Reading predicted mutations in a minibinder against an Invasion associated locus B family protein

The target is an Invasion associated locus B family protein from Alphaproteobacteria, and the sequence shown may be one domain of it.

Target: MRALAIAGALAVTGATGAGAEGTERLGQDNDWAAYAAENDGGKTCYTLSTPKDMAPKNVNRDPVYFFVTFRPKDKIRNQVSVIIGYPFKEGSTASVEIGASKFTLFTDDNKAWIDDVAEQDKLVAAMKAGATMTVSGTSHRGTNTSDKYSLSGISASLGRIAKACP

Starting minibinder: DAFVREQALALLELIAQGGSPADILRVARQEFTPGELVDILEEAERQAKERGVSRSLRRRVRAVRKEFNRQQGRESLREIFDLAQ

Predicted complex (target, then binder):
Amino acid sequence: MRALAIAGALAVTGATGAGAEGTERLGQDNDWAAYAAENDGGKTCYTLSTPKDMAPKNVNRDPVYFFVTFRPKDKIRNQVSVIIGYPFKEGSTASVEIGASKFTLFTDDNKAWIDDVAEQDKLVAAMKAGATMTVSGTSHRGTNTSDKYSLSGISASLGRIAKACP
Amino acid sequence: DAFVREQALALLELIAQGGSPADILRVARQEFTPGELVDILEEAERQAKERGVSRSLRRRVRAVRKEFNRQQGRESLREIFDLAQ
Repeated sequence: MRALAIAGALAVTGATGAGAEGTERLGQDNDWAAYAAENDGGKTCYTLSTPKDMAPKNVNRDPVYFFVTFRPKDKIRNQVSVIIGYPFKEGSTASVEIGASKFTLFTDDNKAWIDDVAEQDKLVAAMKAGATMTVSGTSHRGTNTSDKYSLSGISASLGRIAKACP
Repeated sequence: DAFVREQALALLELIAQGGSPADILRVARQEFTPGELVDILEEAERQAKERGVSRSLRRRVRAVRKEFNRQQGRESLREIFDLAQ
């Protein structure tokens, strides 16, 4: 029986199995590349891009990515996330600006994402309507970074992942 | 869906008893998948509004949903980063 119990203990039956795993490249649309992957959690489709311009130039940074992800099994769509390429300053936030629109992402270690579905949908809508996007953050050493992305191809790329992960 | 509605009402009662959003979700995840929890949490917020529960309980329900979305984002990003390696 799968029910939320206030006082009862329920057995959870976990199925452990090796599934076929692999990442398929769905296509490139200008500055956005779309992929589909299968793993233990089911099918995941994502599109990603890297910055066209990064400021400042004189800092150590790991690779930087911006993702939009669909995972139908978990009912995730339009999930925005960032790998910023450094550990964020503890307690800081990241921001995304597209034209006049500004969005706040919370941070953990080298990652940032948004925890409000409505805000996430607004951000993706702004991405589809905009030309460029700026992601800003603060490193654990206090360095403020500003990364500029092209939004060219994002609408087509989102179409690919929506089709592959309906 | 009667099942989702029943579980949403049970979840509302659990939330009303207190505890942190993370603790409430830890209990709920013992019984339900993330996809199921999306439906149950959405229904719990709908039921809270329909029944006119206190502002305090409404805020707690929203706090639990926000924590759920935070947890899901963290897990999803971890998986994508692993896949991209």

All structures and binding outcomes below are computed, not measured, so experiments could disagree with them.

The first mutant carries valine 38 to glutamate, in helix 3, and leucine 83 to tryptophan, in the loop after helix 4. It is predicted to impair binding. Val38 lies against the target's Lys75, and Glu38 stays there. Leu83 touches the target's Ala37, while Trp83 reaches Thr23, Tyr35 and Leu48 instead. The larger aromatic ring finds more surface, yet the prediction falls, and the contacts don't explain why. The starting design remains the working design.

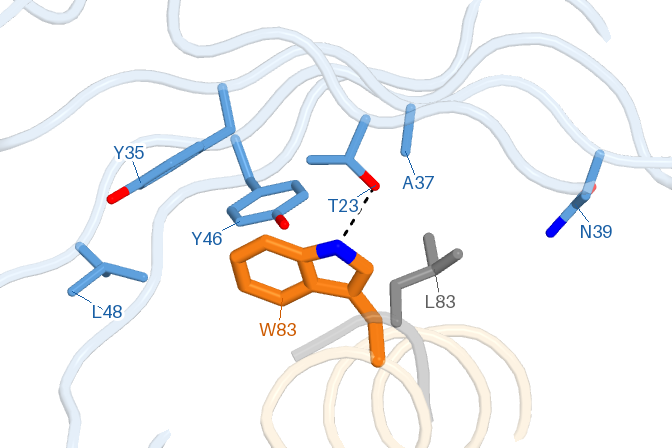
Leucine 83 to tryptophan near the target's Thr23, Tyr35, Ala37 and Leu48, with the old side chain gray, the new one orange and the target's residues blue. Here and below, any dashes link polar atoms that lie close in one sampled model; the text goes by what most predictions agree on, which may be fewer bonds.

The next mutant combines valine 27 to alanine and glutamate 31 to alanine in helix 2 with glutamine 72 to proline and arginine 74 to phenylalanine in helix 4. It is expected to hurt binding badly. In the working design, Glu31 rests on the target's Ala3, and Arg74 forms a salt bridge with Asp108 while lying against Trp113. The model can't place this mutant reliably, so its new contacts can't be read. One likely contributor is proline, which commonly disrupts a helix when placed inside it. The working design is unchanged.

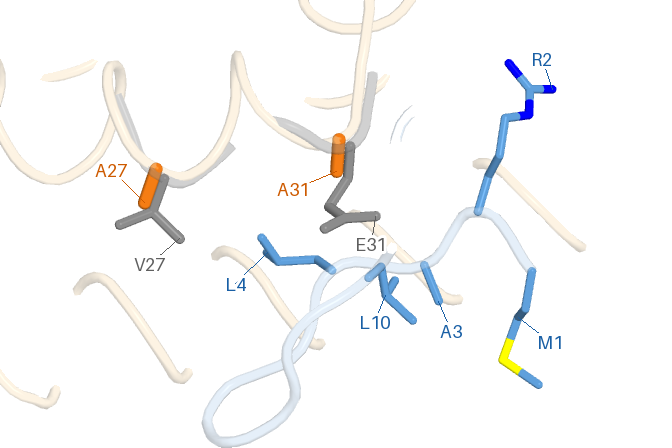
Glutamate 31 to alanine and valine 27 to alanine near the target's Arg2, Ala3 and Leu4, with the mutant laid onto the earlier design's pose.

Now phenylalanine 3 to tryptophan and glutamate 13 to phenylalanine, both in helix 1, join isoleucine 80 to leucine in helix 4. Binding is predicted to weaken. Leu80 keeps Ile80's contacts with the target's Tyr46, Phe67 and Thr69, as might be expected of two greasy side chains of equal size. Trp3 and Phe13 gain no steady contact. Elsewhere in helix 1, Gln7 loses its side-chain hydrogen bond to the backbone of the target's Leu4, and Leu11 also leaves Leu4. Which mutation is responsible isn't clear, and none is kept.

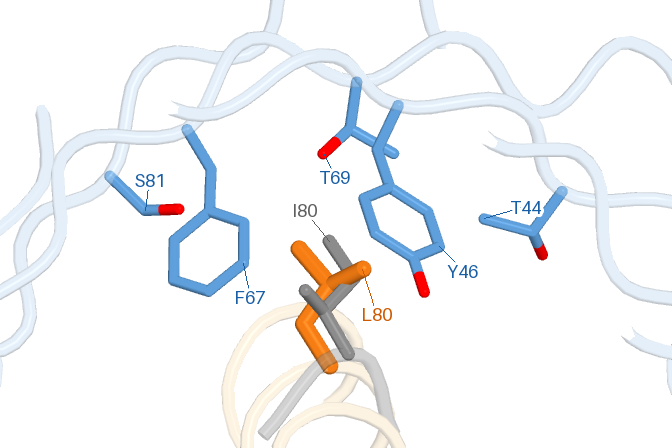
Isoleucine 80 to leucine beside the target's Tyr46, Phe67 and Thr69.

Next come alanine 44 to valine in helix 3 and serine 76 to threonine in helix 4. This pair is predicted to improve binding. Val44, like Ala44, makes no steady contact with the target. Thr76 keeps the hydrogen bond that Ser76 makes to the target's Gln79 and also rests against Gln79 and Thr69. Threonine's extra methyl group, added without losing the hydroxyl, plausibly helps, though the two mutations aren't separated. Both enter the working design.

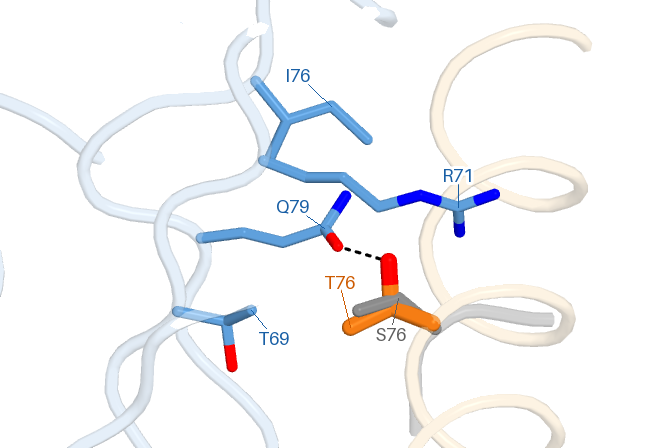
Serine 76 to threonine near the target's Thr69 and Gln79.

The following mutant has glycine 73 to leucine, arginine 74 to tyrosine and threonine 76 to asparagine in helix 4, plus alanine 84 to isoleucine in the last loop. A large predicted loss follows. Leu73 gains contact with the target's Ser81 and Trp113. Tyr74 replaces Arg74's salt bridge to Asp108 with a hydrogen bond, and Asn76 keeps the bond to Gln79 but loses the packing around it. The pose also shifts. Losing arginine's positive charge beside Asp108 is a reasonable suspect, but not an isolated one. The working design stands.

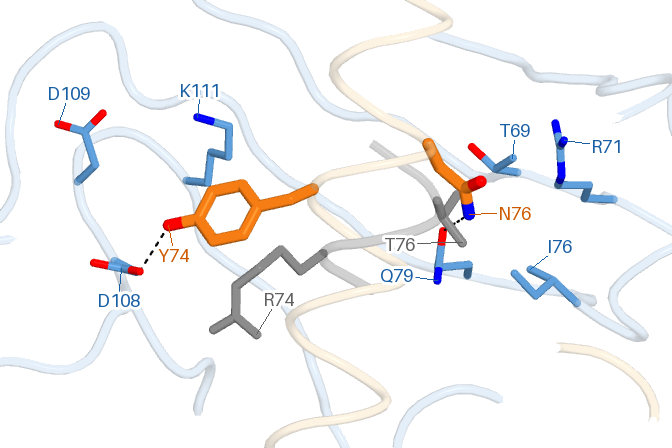
Arginine 74 to tyrosine and threonine 76 to asparagine near the target's Thr69, Gln79, Asp108 and Lys111.

Arginine 65 to phenylalanine and isoleucine 80 to methionine, in helix 4, are then tried with alanine 84 to valine. Predicted binding is essentially unchanged. Met80 still covers the target's Tyr46 and Phe67 and adds Thr69, while Val84 settles on Tyr65 and Phe67. Phe65 has no steady contact. Meanwhile Leu77 moves off Phe67, so gains and losses may offset each other. The mutant is not carried forward.

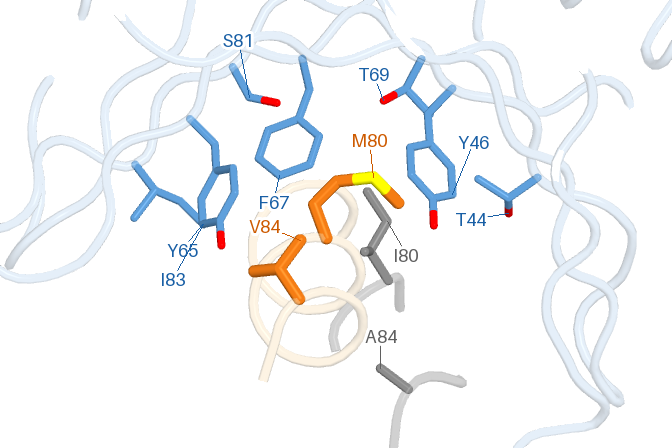
Isoleucine 80 to methionine and alanine 84 to valine near the target's Tyr46, Tyr65, Phe67 and Thr69.

Another mutant brings glutamate 13 to aspartate in helix 1, with arginine 65 to lysine and glutamate 79 to leucine in helix 4. It is predicted to improve binding by a large margin. Residues 13 and 65 have no steady contact afterwards. Glu79 gives up a hydrogen bond to the target's Asn39, and Leu79 lies against Arg71. As the pose shifts, Gln72 gains hydrogen bonds to Arg71 from both its backbone and its side chain, and touches Ile76. Leucine may suit the carbon-rich part of Arg71's side chain, but the credit can't be divided. All three mutations join the working design.

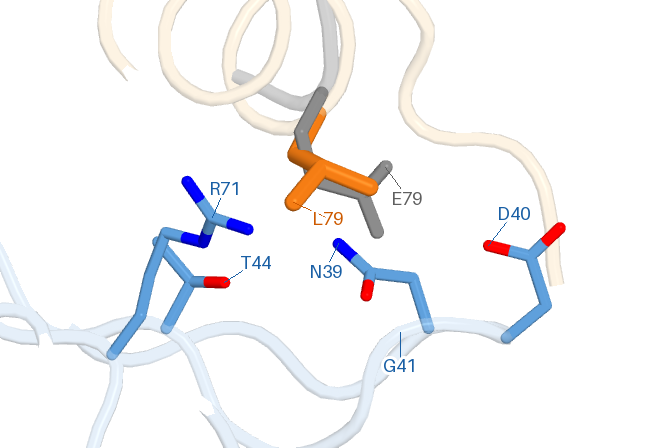
Glutamate 79 to leucine near the target's Asn39 and Arg71.

Two helix 4 positions change next: asparagine 69 to aspartate and glutamine 72 to tyrosine. The pair is expected to hurt binding severely. Asn69's side chain hydrogen-bonds to the backbone of the target's Asp115, whereas Asp69 pairs with Arg25. Tyr72 abandons Arg71 and Ile76 for Tyr35, Leu48 and Tyr65. The binder therefore sits in a different pose. A negative charge at 69 would be unwelcome near Asp115, which may contribute. The working design is retained.

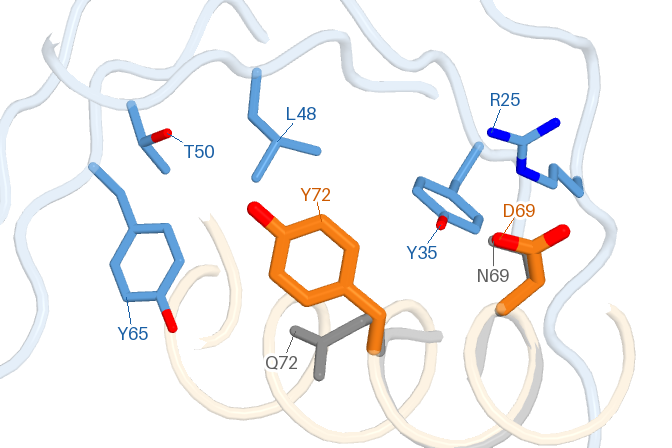
Glutamine 72 to tyrosine and asparagine 69 to aspartate near the target's Arg25, Tyr35, Leu48 and Tyr65, with the old binder laid onto the new pose.

In the next mutant, aspartate 39 to proline in helix 3 accompanies arginine 70 to phenylalanine, arginine 74 to leucine and glutamate 75 to serine in helix 4. A predicted loss results. Asp39's salt bridge with the target's Lys75 disappears, as do those of Arg70 with Asp115 and Arg74 with Asp108. Phe70 and Leu74 still find Trp113, and Phe70 also covers Phe106. The likely lesson is that greasy contact doesn't make up for the lost charge pairs. Nothing is adopted.

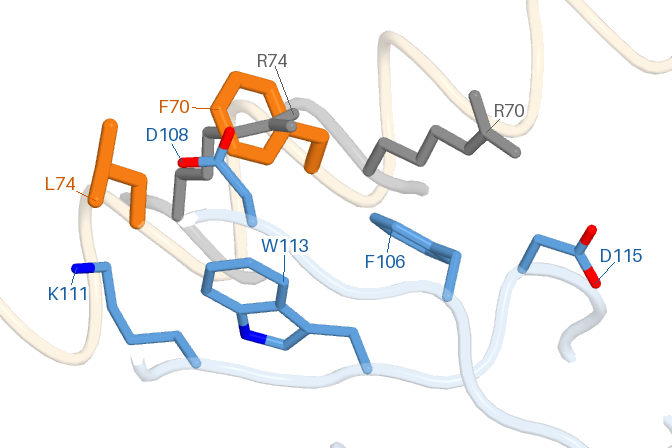
Arginine 70 to phenylalanine and arginine 74 to leucine near the target's Phe106, Asp108, Lys111 and Trp113.

Asparagine 69 to glutamine and leucine 79 to asparagine, in helix 4, now appear with aspartate 82 to glutamate and glutamine 85 to methionine in the final loop. This mutant is predicted to impair binding. Gln69 still touches the target's Asp115, and adds Val117, but loses the hydrogen bond to Asp115's backbone. Asn79 makes only fleeting contact with Arg71, and Gln72's hydrogen bonds to Arg71 vanish. Glutamine's extra length may spoil the fit at 69. The loop mutations touch nothing steadily, and the working design stays.

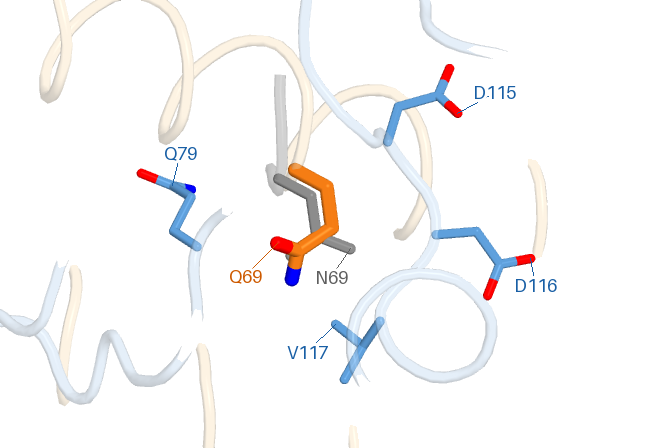
Asparagine 69 to glutamine near the target's Asp115 and Val117.

Aspartate 39 to asparagine, glycine 73 to serine and leucine 83 to phenylalanine follow, in helix 3, helix 4 and the last loop. Binding is again predicted to be weaker. Asn39 still touches the target's Lys75, but without a negative charge it can't keep the salt bridge. Ser73 trades a backbone hydrogen bond with Trp113 for a hydrogen bond to Gln79. Phe83 gains a patch comprising Ala37, Glu38, Asn39 and Thr44, which evidently doesn't compensate. The working design remains in place.

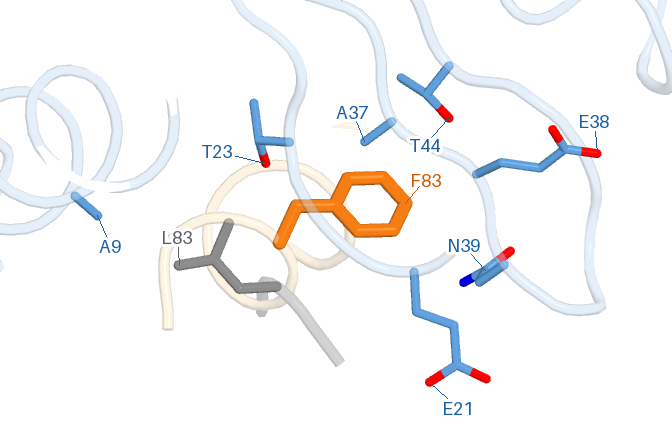
Leucine 83 to phenylalanine near the target's Ala37, Glu38, Asn39 and Thr44.

The next combination is arginine 78 to glutamine and leucine 79 to tyrosine in helix 4, with alanine 84 to glycine. No real change in binding is predicted. Tyr79 keeps the contact with the target's Arg71 and adds Asn39, so a large aromatic side chain seems tolerable there. Residue 78 touches nothing steadily before or after, and Gly84 makes no steady contact. The mutant is set aside.

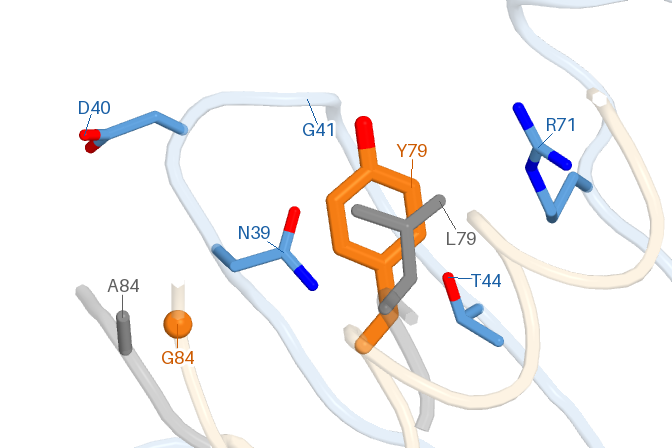
Leucine 79 to tyrosine and alanine 84 to glycine near the target's Asn39 and Arg71.

Proline 34 to aspartate in helix 3 then joins leucine 79 to serine and phenylalanine 81 to tyrosine in helix 4. A large loss is predicted. Asp34 still touches the target's Asp74, now with like charges facing each other, a plausible penalty. Ser79 swaps Arg71 for a hydrogen bond to Asn39. Tyr81 keeps Ile83 but leaves Ala3 and Ile6, and Gln72 loses its hydrogen bonds to Arg71. The working design is untouched.

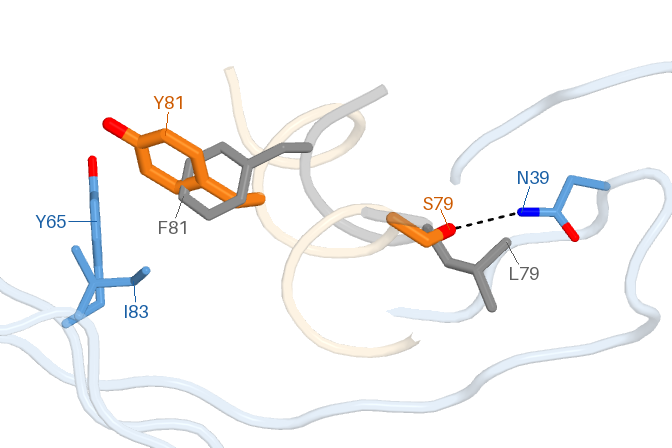
Phenylalanine 81 to tyrosine and leucine 79 to serine near the target's Asn39 and Ile83, with the old binder laid onto the new pose.

Helix 1 takes glutamine 7 to asparagine, alanine 10 to arginine and leucine 14 to phenylalanine, while the last loop takes alanine 84 to proline. The combination is expected to help. None of the four new residues steadily touches the target. Elsewhere, Lys66 gains the target's Phe106 and Arg70 gains Asp108, but Gly73 loses its backbone hydrogen bond with Trp113. These contacts don't show how the mutations bring the gain. All four are carried into the working design.

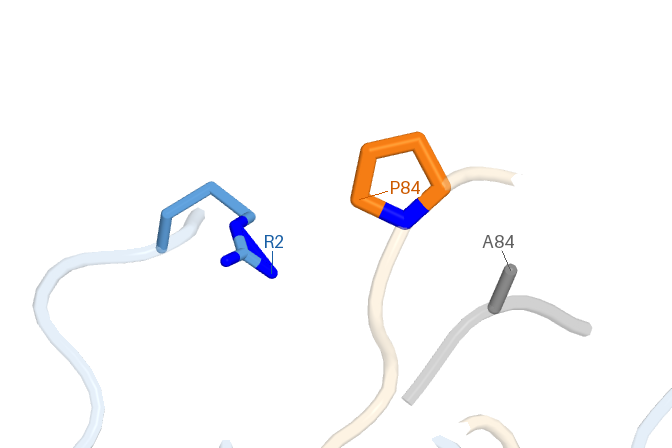
Alanine 84 to proline near the target's Arg2, with the old binder laid onto the new pose.

Valine 38 to leucine in helix 3 is next, with glutamine 72 to aspartate, glutamate 75 to arginine and leucine 79 to asparagine in helix 4. Binding is predicted to suffer heavily. Leu38 stays on the target's Lys75. Asp72 forms a salt bridge with Arg71, and Arg75 forms one with Asp74, but Arg75 also crowds Arg71 with like charge. Asn79 exchanges Arg71 for a hydrogen bond to Thr44. That repulsion may matter, though the new salt bridges leave the size of the loss largely unexplained. The working design is kept.

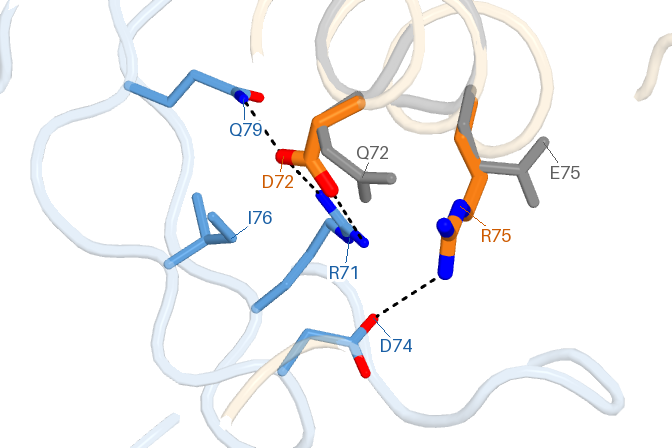
Glutamine 72 to aspartate and glutamate 75 to arginine near the target's Arg71, Asp74, Ile76 and Gln79.

The last mutant pairs aspartate 39 to glutamate in helix 3 with glutamine 72 to arginine in helix 4. A large predicted loss is the result. Glu39 retains the salt bridge with the target's Lys75. Arg72 still touches Ile76 but loses both hydrogen bonds to Arg71, and a second positive charge is probably a poor neighbor for that arginine. Neither mutation is adopted.

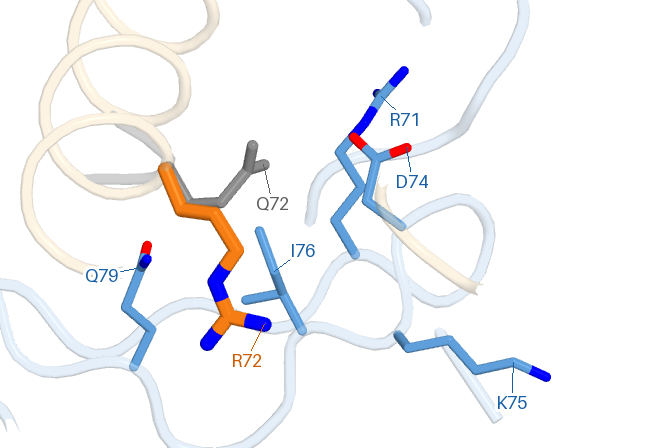
Glutamine 72 to arginine near the target's Arg71 and Ile76.

The best design overall is therefore the mutant with asparagine 7, arginine 10, phenylalanine 14 and proline 84, built on the earlier gains. Its predicted improvement over the starting design is large.

Final minibinder: DAFVRENALRLLDFIAQGGSPADILRVARQEFTPGELVDILEEVERQAKERGVSRSLRRRVRAVKKEFNRQQGRETLRLIFDLPQ

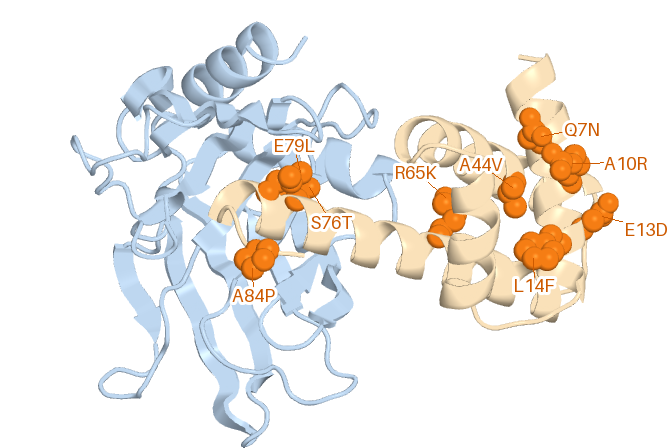
The whole final complex, with the target pale blue, the binder pale orange and the side chains that differ from the start shown as orange spheres.

Taken together, the predictions favor a binder that meets this target mainly through helix 4, with support from helix 3. Position 74 favors arginine, facing the target's Asp108 and Trp113; phenylalanine, tyrosine and leucine all appear in losing mutants. Arginine 70 serves the same acidic and aromatic neighborhood. Position 69 favors asparagine, whose side chain reaches the backbone of Asp115, over aspartate or glutamine. Position 72 favors glutamine beside Arg71, since proline, tyrosine, aspartate and arginine all accompany large losses. Position 76 seems to want a small side chain with a hydroxyl, threonine above all. Leucine or tyrosine suits 79 better than asparagine or serine, and 80 wants a greasy side chain such as isoleucine or methionine, over Tyr46 and Phe67. In helix 3, aspartate 39 pairs with Lys75, and proline, asparagine and even glutamate come with losses. What to avoid is trading these charge pairs and hydrogen bonds for bulk, or placing like charges beside Arg71 or Asp74. Since nearly every mutation was tried in company, these are leanings rather than isolated effects.